# Shaping a minibinder for Arp2/3 complex subunit 5

A lysine on the target offers a binder both kinds of chemistry: a hydrocarbon stem to lie against and a charged tip to pair with. It sits beside tyrosine and methionine side chains on a mostly helical surface of actin-related protein 2/3 complex subunit 5 from Trypanozoon.

Target sequence: MKELKELLDQIQQTTYSQLTSAAVKEVSSQLHTKGTSSSEIKHVLQGINERQQDTLMKVLYFCLDRDAKNSKTYLLWHAELHNITGTGSILRVMAEKNKNYDAQNKSNEKK

Starting minibinder, 71 residues: SSLPDELVNLIEKIENEGASKDHVKEGLRLVEEARPKLSDEQVEFVVDVIKNGTASQIISALFIVLFFVMD

The two are predicted to dock like this:
């Protein structure tokens, strides 16, 4: 069985707009099985590093959008993760979602 | 003020002052304004968190609302 940290490493390079339900399936499954209490969530989060935390934040926002019927679980994880990462992780996900034509064009214009 | 600006302002107030009764009331009002951008399930859970949660949980919920209204 792959651990959560290994699953997060596998999707670390996928930007928010590139995420799919298939890509996050194994992570979301573990969020449901391991996310029954704040105490359990805190314990799991202690075992992942800062890059994995940012990846998890990205996955949480994706699941809140695409699997809204299970939002209670994702909100519990989000609250505990936010306590660890602060606002910075959230702002990075928002920046990835709101990356638009202008950011890509600025990179291309340098060519 | 735009809805994203009002959400950011409320988050900052709660970070600085904790979650007062007036902050909770403001949060509930902003969620109602955000309702067209949220699913019914998202609204249900966010409202419950704002009414019953800790200041930290309320801030988390408001950031979630912010994420979806900026879409």
């Amino acid at each position: 069985m792959k651990e959560l940290k290994e699953l997060l490493d596998q999707i670390q390079q996928t930007t928010y707009s590139q995420l799919t339900s298939a890509a996050v399936k194994e992570v979301s499954s573990q969020l449901h099985t391991k996310g029954t209490s704040s105490s359990e969530i805190k314990h799991v989060l202690q075992g992942i590093n800062e890059r994995q935390q940012d990846t998890l934040m990205k996955v949480l926002y994706f699941c809140l959008d695409r699997d809204a019927k299970n939002s209670k679980t994702y909100l519990l994880w989000h609250a505990e993760l936010h306590n660890i990462t602060g606002t910075g992780s959230i702002l990075r996900v928002m920046a990835e979602k709101n990356k638009n034509y202008d950011a890509q064009n600025k990179s291309n214009e340098k060519k | 003020s735009s809805l994203p600006d009002e959400l950011v302002n409320l988050i900052e107030k709660i970070e600085n002052e904790g979650a007062s009764k007036d902050h909770v009331k403001e949060g509930l009002r902003l969620v109602e304004e955000a309702r067209p951008k949220l699913s019914d399930e998202q609204v249900e859970f966010v409202v419950d968190v704002i009414k019953n949660g800790t200041a930290s949980q309320i801030i988390s919920a408001l950031f979630i609302v912010l994420f979806f209204v900026m879409d």

All structures and outcomes here are computed predictions, with nothing measured in a laboratory. Each trial edits the working design, meaning the best variant so far, and is compared with it.

## Trial 1: Glu41→Pro/Phe67→Leu

Glu41, in binder helix 3, rests on the target's loop residues Ala68 and Lys69. Phe67, in helix 4, nestles among target Tyr16, Tyr61, Val93, Met94 and that lysine, Lys97, which also hydrogen-bonds to its backbone.

Predicted affinity is much lower, and the binder cannot be placed reliably. Proline may disturb the helix, or leucine may fill the ring's space poorly; the pair cannot separate these effects.

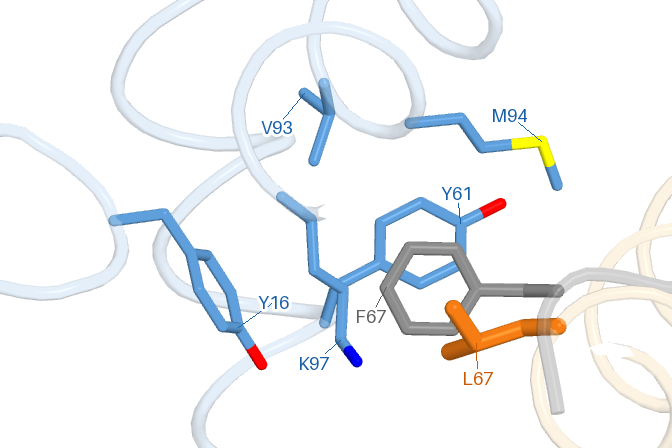
Phe67→Leu beside target Tyr16, Tyr61, Val93, Met94 and Lys97, with the old side chain gray, the new one orange and target residues blue. Throughout, dashed lines are the polar contacts of just the one model drawn; a bond that most other predictions lack is treated as absent in the text.

## Trial 2: Phe63→Met/Phe67→Glu

Binder Phe63 lies a helical turn from Phe67, against target His82, Thr87 and Ile90. Replacing both rings gives far lower predicted affinity and no dependable binding geometry. Burying glutamate's charge is a plausible cost, though methionine may contribute.

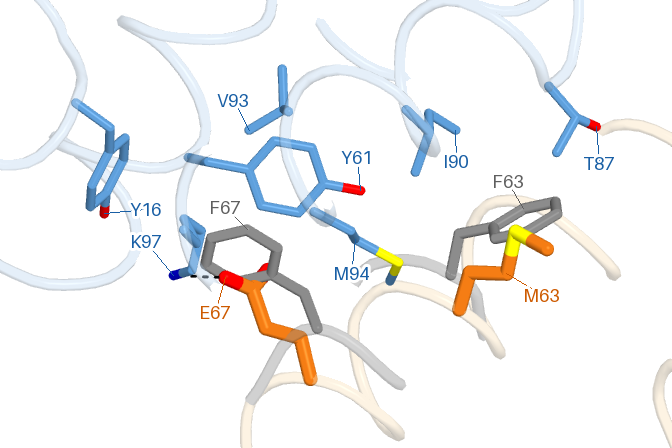
Phe63→Met/Phe67→Glu with target residues including Tyr61, Thr87, Ile90 and Met94.

## Trial 3: Glu41→Met/Ile64→Ser

Binder Glu41 touches the target loop, while binder Ile64 fits against target Leu64, Leu75 and His78. Predicted affinity comes out lower.

Met41 keeps the loop contacts, but Ser64 only grazes target Tyr61, Leu64 and Leu75, and binder Phe45 trades target Leu75 for Lys69. Serine is probably too small and polar for this hydrophobic patch, although its effect is not isolated.

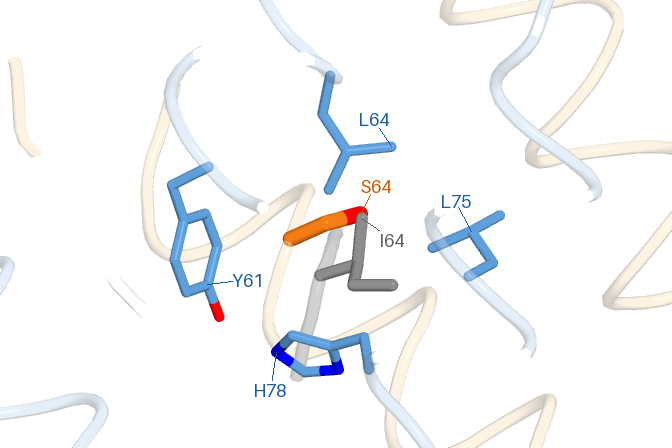
Ile64→Ser facing target Tyr61, Leu64, Leu75 and His78.

## Trial 4: Glu41→Tyr/Phe67→Ile

A ring replaces the glutamate beside target Ala68 and Lys69, and isoleucine replaces the ring beside target Tyr61 and Met94. The pair sharply lowers predicted affinity, leaving the binder's position uncertain. Isoleucine may be a poor match for a space suited to a flat ring, but tyrosine could also interfere.

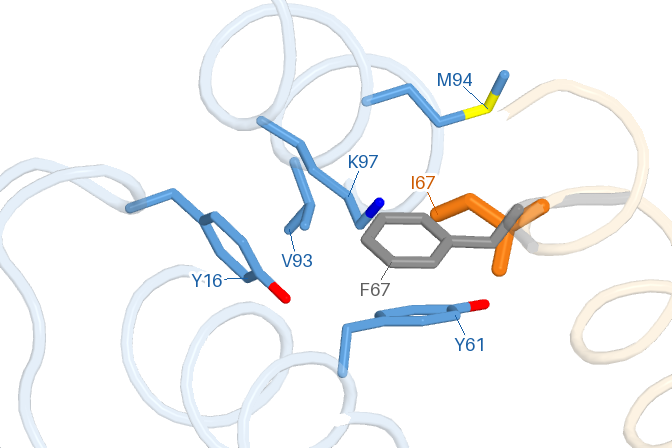
Phe67→Ile among target Tyr16, Tyr61, Val93, Met94 and Lys97.

## Trial 5: Gln42→Val/Ile64→His

Gln42, in binder helix 3, hydrogen-bonds to the backbone of target Leu64 and touches Ala68. Binder Ile64 covers the neighboring leucine patch.

Predicted affinity is far lower, with no trustworthy arrangement of the chains. Polar histidine may fit badly against the leucines, while valine is a comparatively poor helix former.

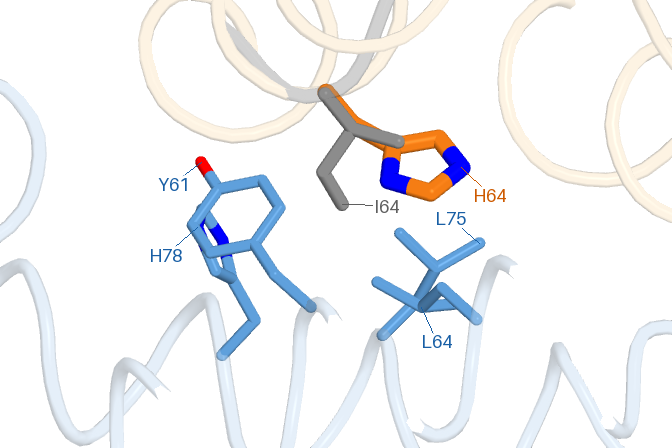
Ile64→His near target Tyr61, Leu64, Leu75 and His78.

## Trial 6: Phe67→Glu

This edit changes only the binder ring that sits among the target's tyrosines, Val93, Met94 and Lys97. It suffices to make predicted affinity much lower, and no reliable complex emerges. Any attraction to Lys97 apparently fails to repay the lost nonpolar packing. The starting sequence remains the working design.

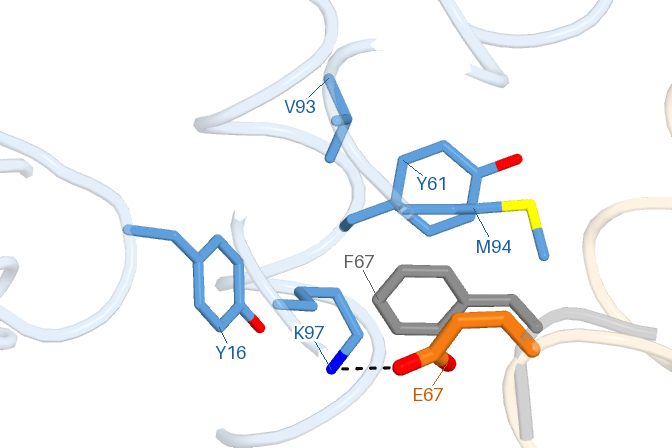
Phe67→Glu with target Tyr16, Tyr61, Val93, Met94 and Lys97.

## Trial 7: Phe63→Val/Leu66→Phe

In binder helix 4, Phe63 meets target His82, Thr87 and Ile90, and Leu66 leans on target Met94. The variant has far lower predicted affinity, and its contacts cannot be assigned. Valine may leave a gap, or the added ring may crowd Met94.

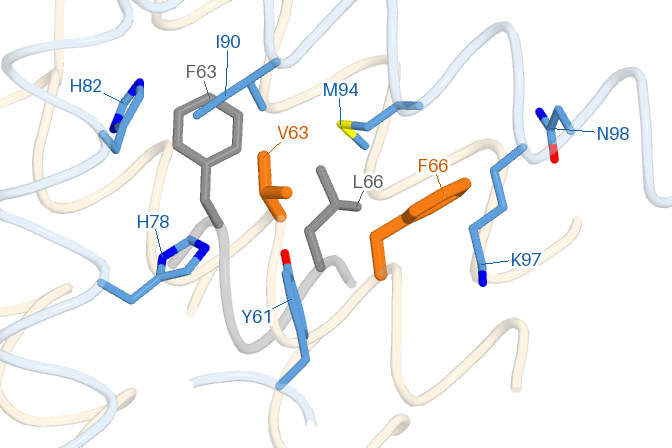
Phe63→Val/Leu66→Phe with target residues including His82, Ile90, Met94 and Lys97.

## Trial 8: Gln42→Lys/Ile64→Val

Both binder residues meet target Leu64, Gln42 through a hydrogen bond to its backbone and Ile64 through packing. Predicted affinity is higher, and both edits enter the working design.

Lys42 keeps the hydrogen bond but leaves target Ala68, while Val64 still touches target Leu64, Leu75 and His78. These contacts do not explain the gain. Lysine might complement nearby target Asp65, or valine might fit more comfortably.

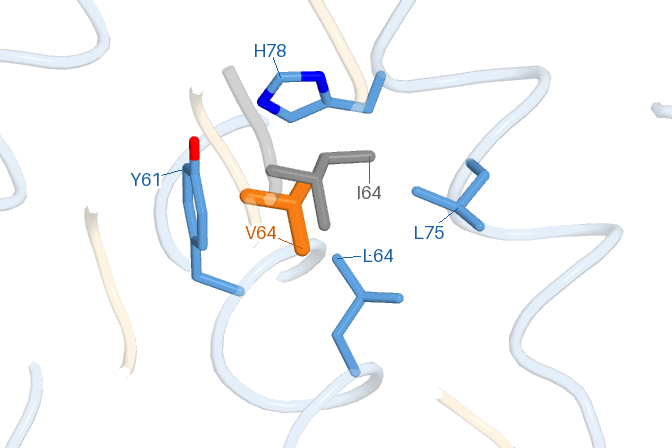
Ile64→Val against target Tyr61, Leu64, Leu75 and His78.

## Trial 9: Glu15→Asn

Glu15, in binder helix 1, only brushes target Thr87. With asparagine there, predicted affinity is lower. Asn15 makes no consistent target contact, but so small a change explains little; lost charge or a less stable helix may matter.

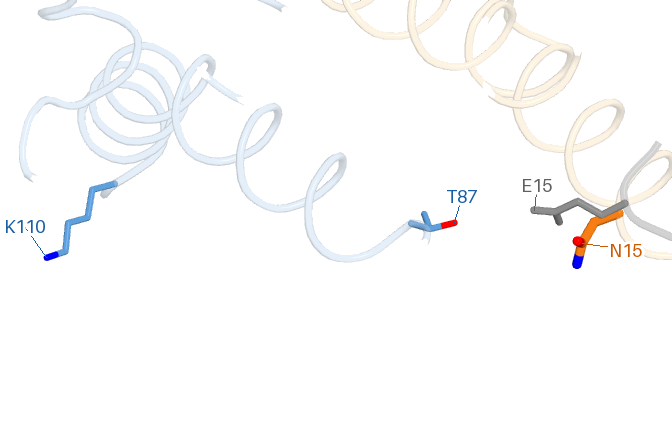
Glu15→Asn with target Thr87 and Lys110.

## Trial 10: Phe67→Leu

In the working design, Phe67 contacts target Tyr16, Tyr61, Met94 and Lys97. Leucine alone makes predicted affinity much lower and leaves the docking unresolved. No accompanying proline is needed for the loss, which suggests that the ring's size and shape matter beyond its hydrophobicity.

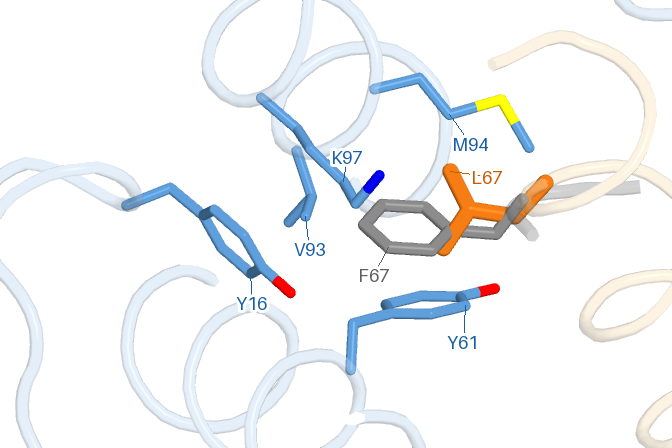
Phe67→Leu surrounded by target Tyr16, Tyr61, Val93, Met94 and Lys97.

## Trial 11: Lys42→Arg/Asp71→Asn

Binder Lys42 hydrogen-bonds to the backbone of target Leu64, and Asp71, the binder's last residue, forms a salt bridge with target Lys97. Together the edits yield higher predicted affinity and are carried forward.

Arg42 bonds to the backbones of target Leu64 and Asp65 and touches Ala68. Asn71 lies against Lys97 and hydrogen-bonds to it. Added packing at either position could be responsible, so neither edit earns the credit alone.

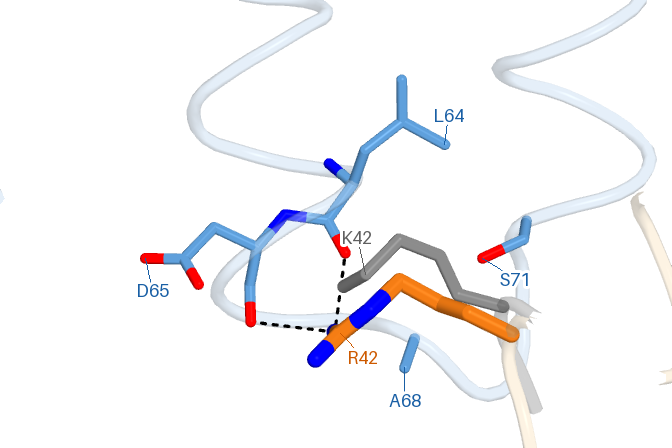
Lys42→Arg beside target Leu64, Asp65, Ala68 and Ser71.

## Trial 12: Phe45→Ala

Phe45, in binder helix 3, lies across target Lys69, Ser71 and Lys72. Predicted affinity is higher without the ring, and Ala45 joins the working design.

Alanine still touches target Ser71 and Lys72, and binder Val64 now reaches target Tyr61. Removing bulk from this polar surface may let the binder settle more closely into the hydrophobic patch.

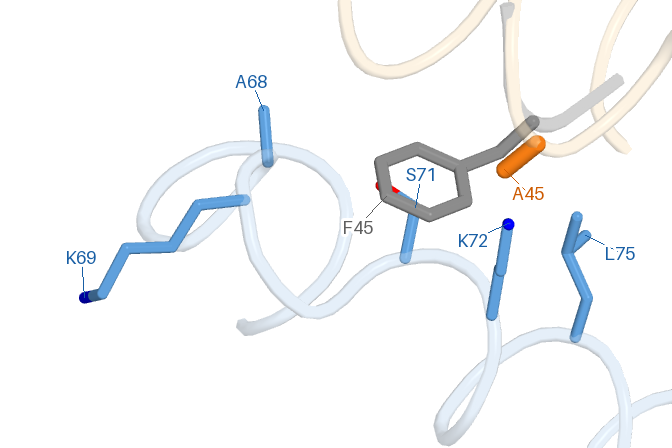
Phe45→Ala opposite target Ala68, Lys69, Ser71, Lys72 and Leu75.

## Trial 13: Ser39→Thr/Ala45→Lys

Ser39, in a binder loop, skims target Ala68, while Ala45 meets target Ser71 and Lys72. The result is much lower predicted affinity.

Thr39 has no lasting contact, Lys45 retains only target Ser71, and binder Glu41 loses a hydrogen bond it has acquired to the backbone of target Lys69. A long, positive side chain near the target's lysines is a likely cause, though threonine may share responsibility.

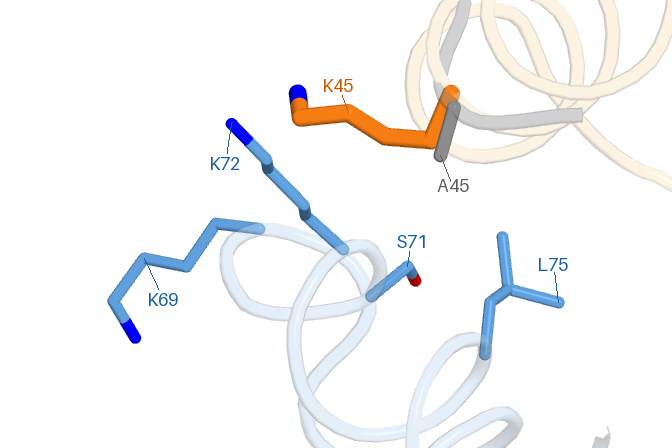
Ala45→Lys near target Lys69, Ser71, Lys72 and Leu75.

## Trial 14: Glu41→Asp

Binder Glu41 rests on target Ala68 and Lys69 and hydrogen-bonds to the latter's backbone. Shortening it leaves predicted affinity essentially unchanged, so glutamate stays. Asp41 keeps the packing without the hydrogen bond, suggesting that this bond contributes little.

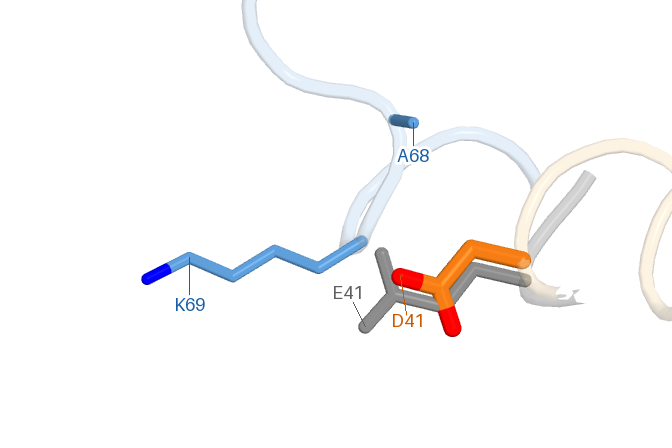
Glu41→Asp next to target Ala68 and Lys69.

## Trial 15: Phe63→Asp/Phe67→Val

Binder Phe63 covers target His82, Thr87 and Ile90, while Phe67 now meets target Tyr61, Met94 and Lys97. Predicted affinity is lower with both replaced.

Asp63 hydrogen-bonds to His82 and keeps Ile90 but loses Thr87. Val67 does not reach Lys97, and binder Leu66 leaves Met94. Reduced nonpolar coverage probably explains the decline. It is milder than with earlier Phe67 edits, perhaps because the rest of this design holds the binder in place better.

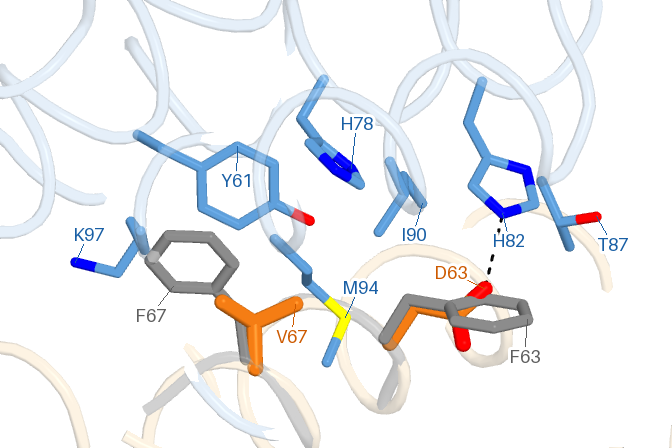
Phe63→Asp/Phe67→Val with target residues including Tyr61, His82, Ile90 and Met94.

## Trial 16: Ser39→Ala/Arg42→Leu

Binder Ser39 lightly touches target Ala68, and Arg42 bonds to the target backbone at Leu64 and Asp65. Predicted affinity holds about level, and the working design is retained.

Ala39 remains marginal, while Leu42 lies against target Leu75. Hydrophobic contact may compensate for the lost hydrogen bonds.

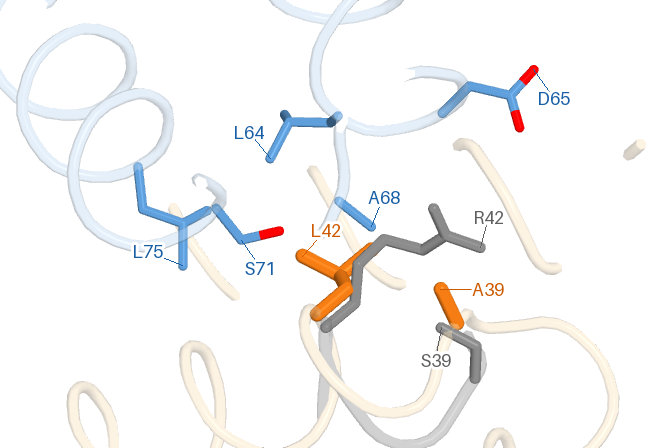
Ser39→Ala/Arg42→Leu with target Leu64, Asp65, Ala68, Ser71 and Leu75.

## What the target wants from a binder

The best design overall comes from trial 12 and carries Gln42→Arg/Phe45→Ala/Ile64→Val/Asp71→Asn. Its predicted affinity is much higher than the starting design's, and its interface is modelled with confidence.

Final sequence: SSLPDELVNLIEKIENEGASKDHVKEGLRLVEEARPKLSDERVEAVVDVIKNGTASQIISALFVVLFFVMN

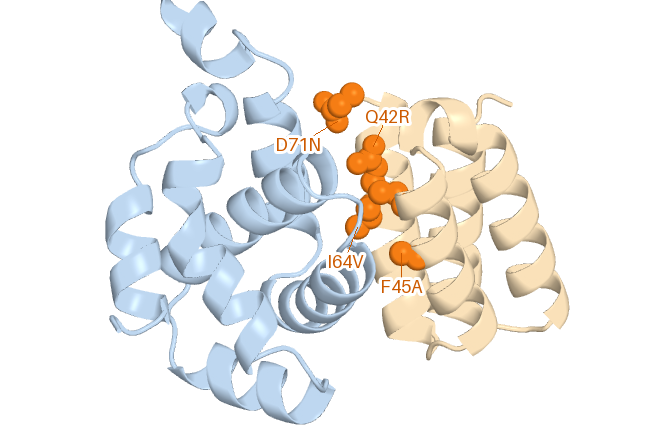
The final complex, with the target pale blue, the binder pale orange and side chains that differ from the start as orange spheres.

The predictions favor a hydrophobic face on binder helix 4. The clearest preference is for phenylalanine at 67, against target Tyr61, Met94 and Lys97, where leucine or glutamate alone is very costly. Paired edits also support phenylalanine at 63 and a compact nonpolar residue such as valine at 64. Leu66 and Phe68 complete this face, though neither is tested alone.

Around that core, the predictions favor a small residue at binder position 45 and, as a pair, arginine at 42 with asparagine at 71. There is some freedom: aspartate serves at 41, as does leucine at 42 alongside alanine at 39. They disfavor removing the rings at 63 and 67 or replacing Glu15 with asparagine and, less certainly, placing polar residues at 64 or lysine at 45.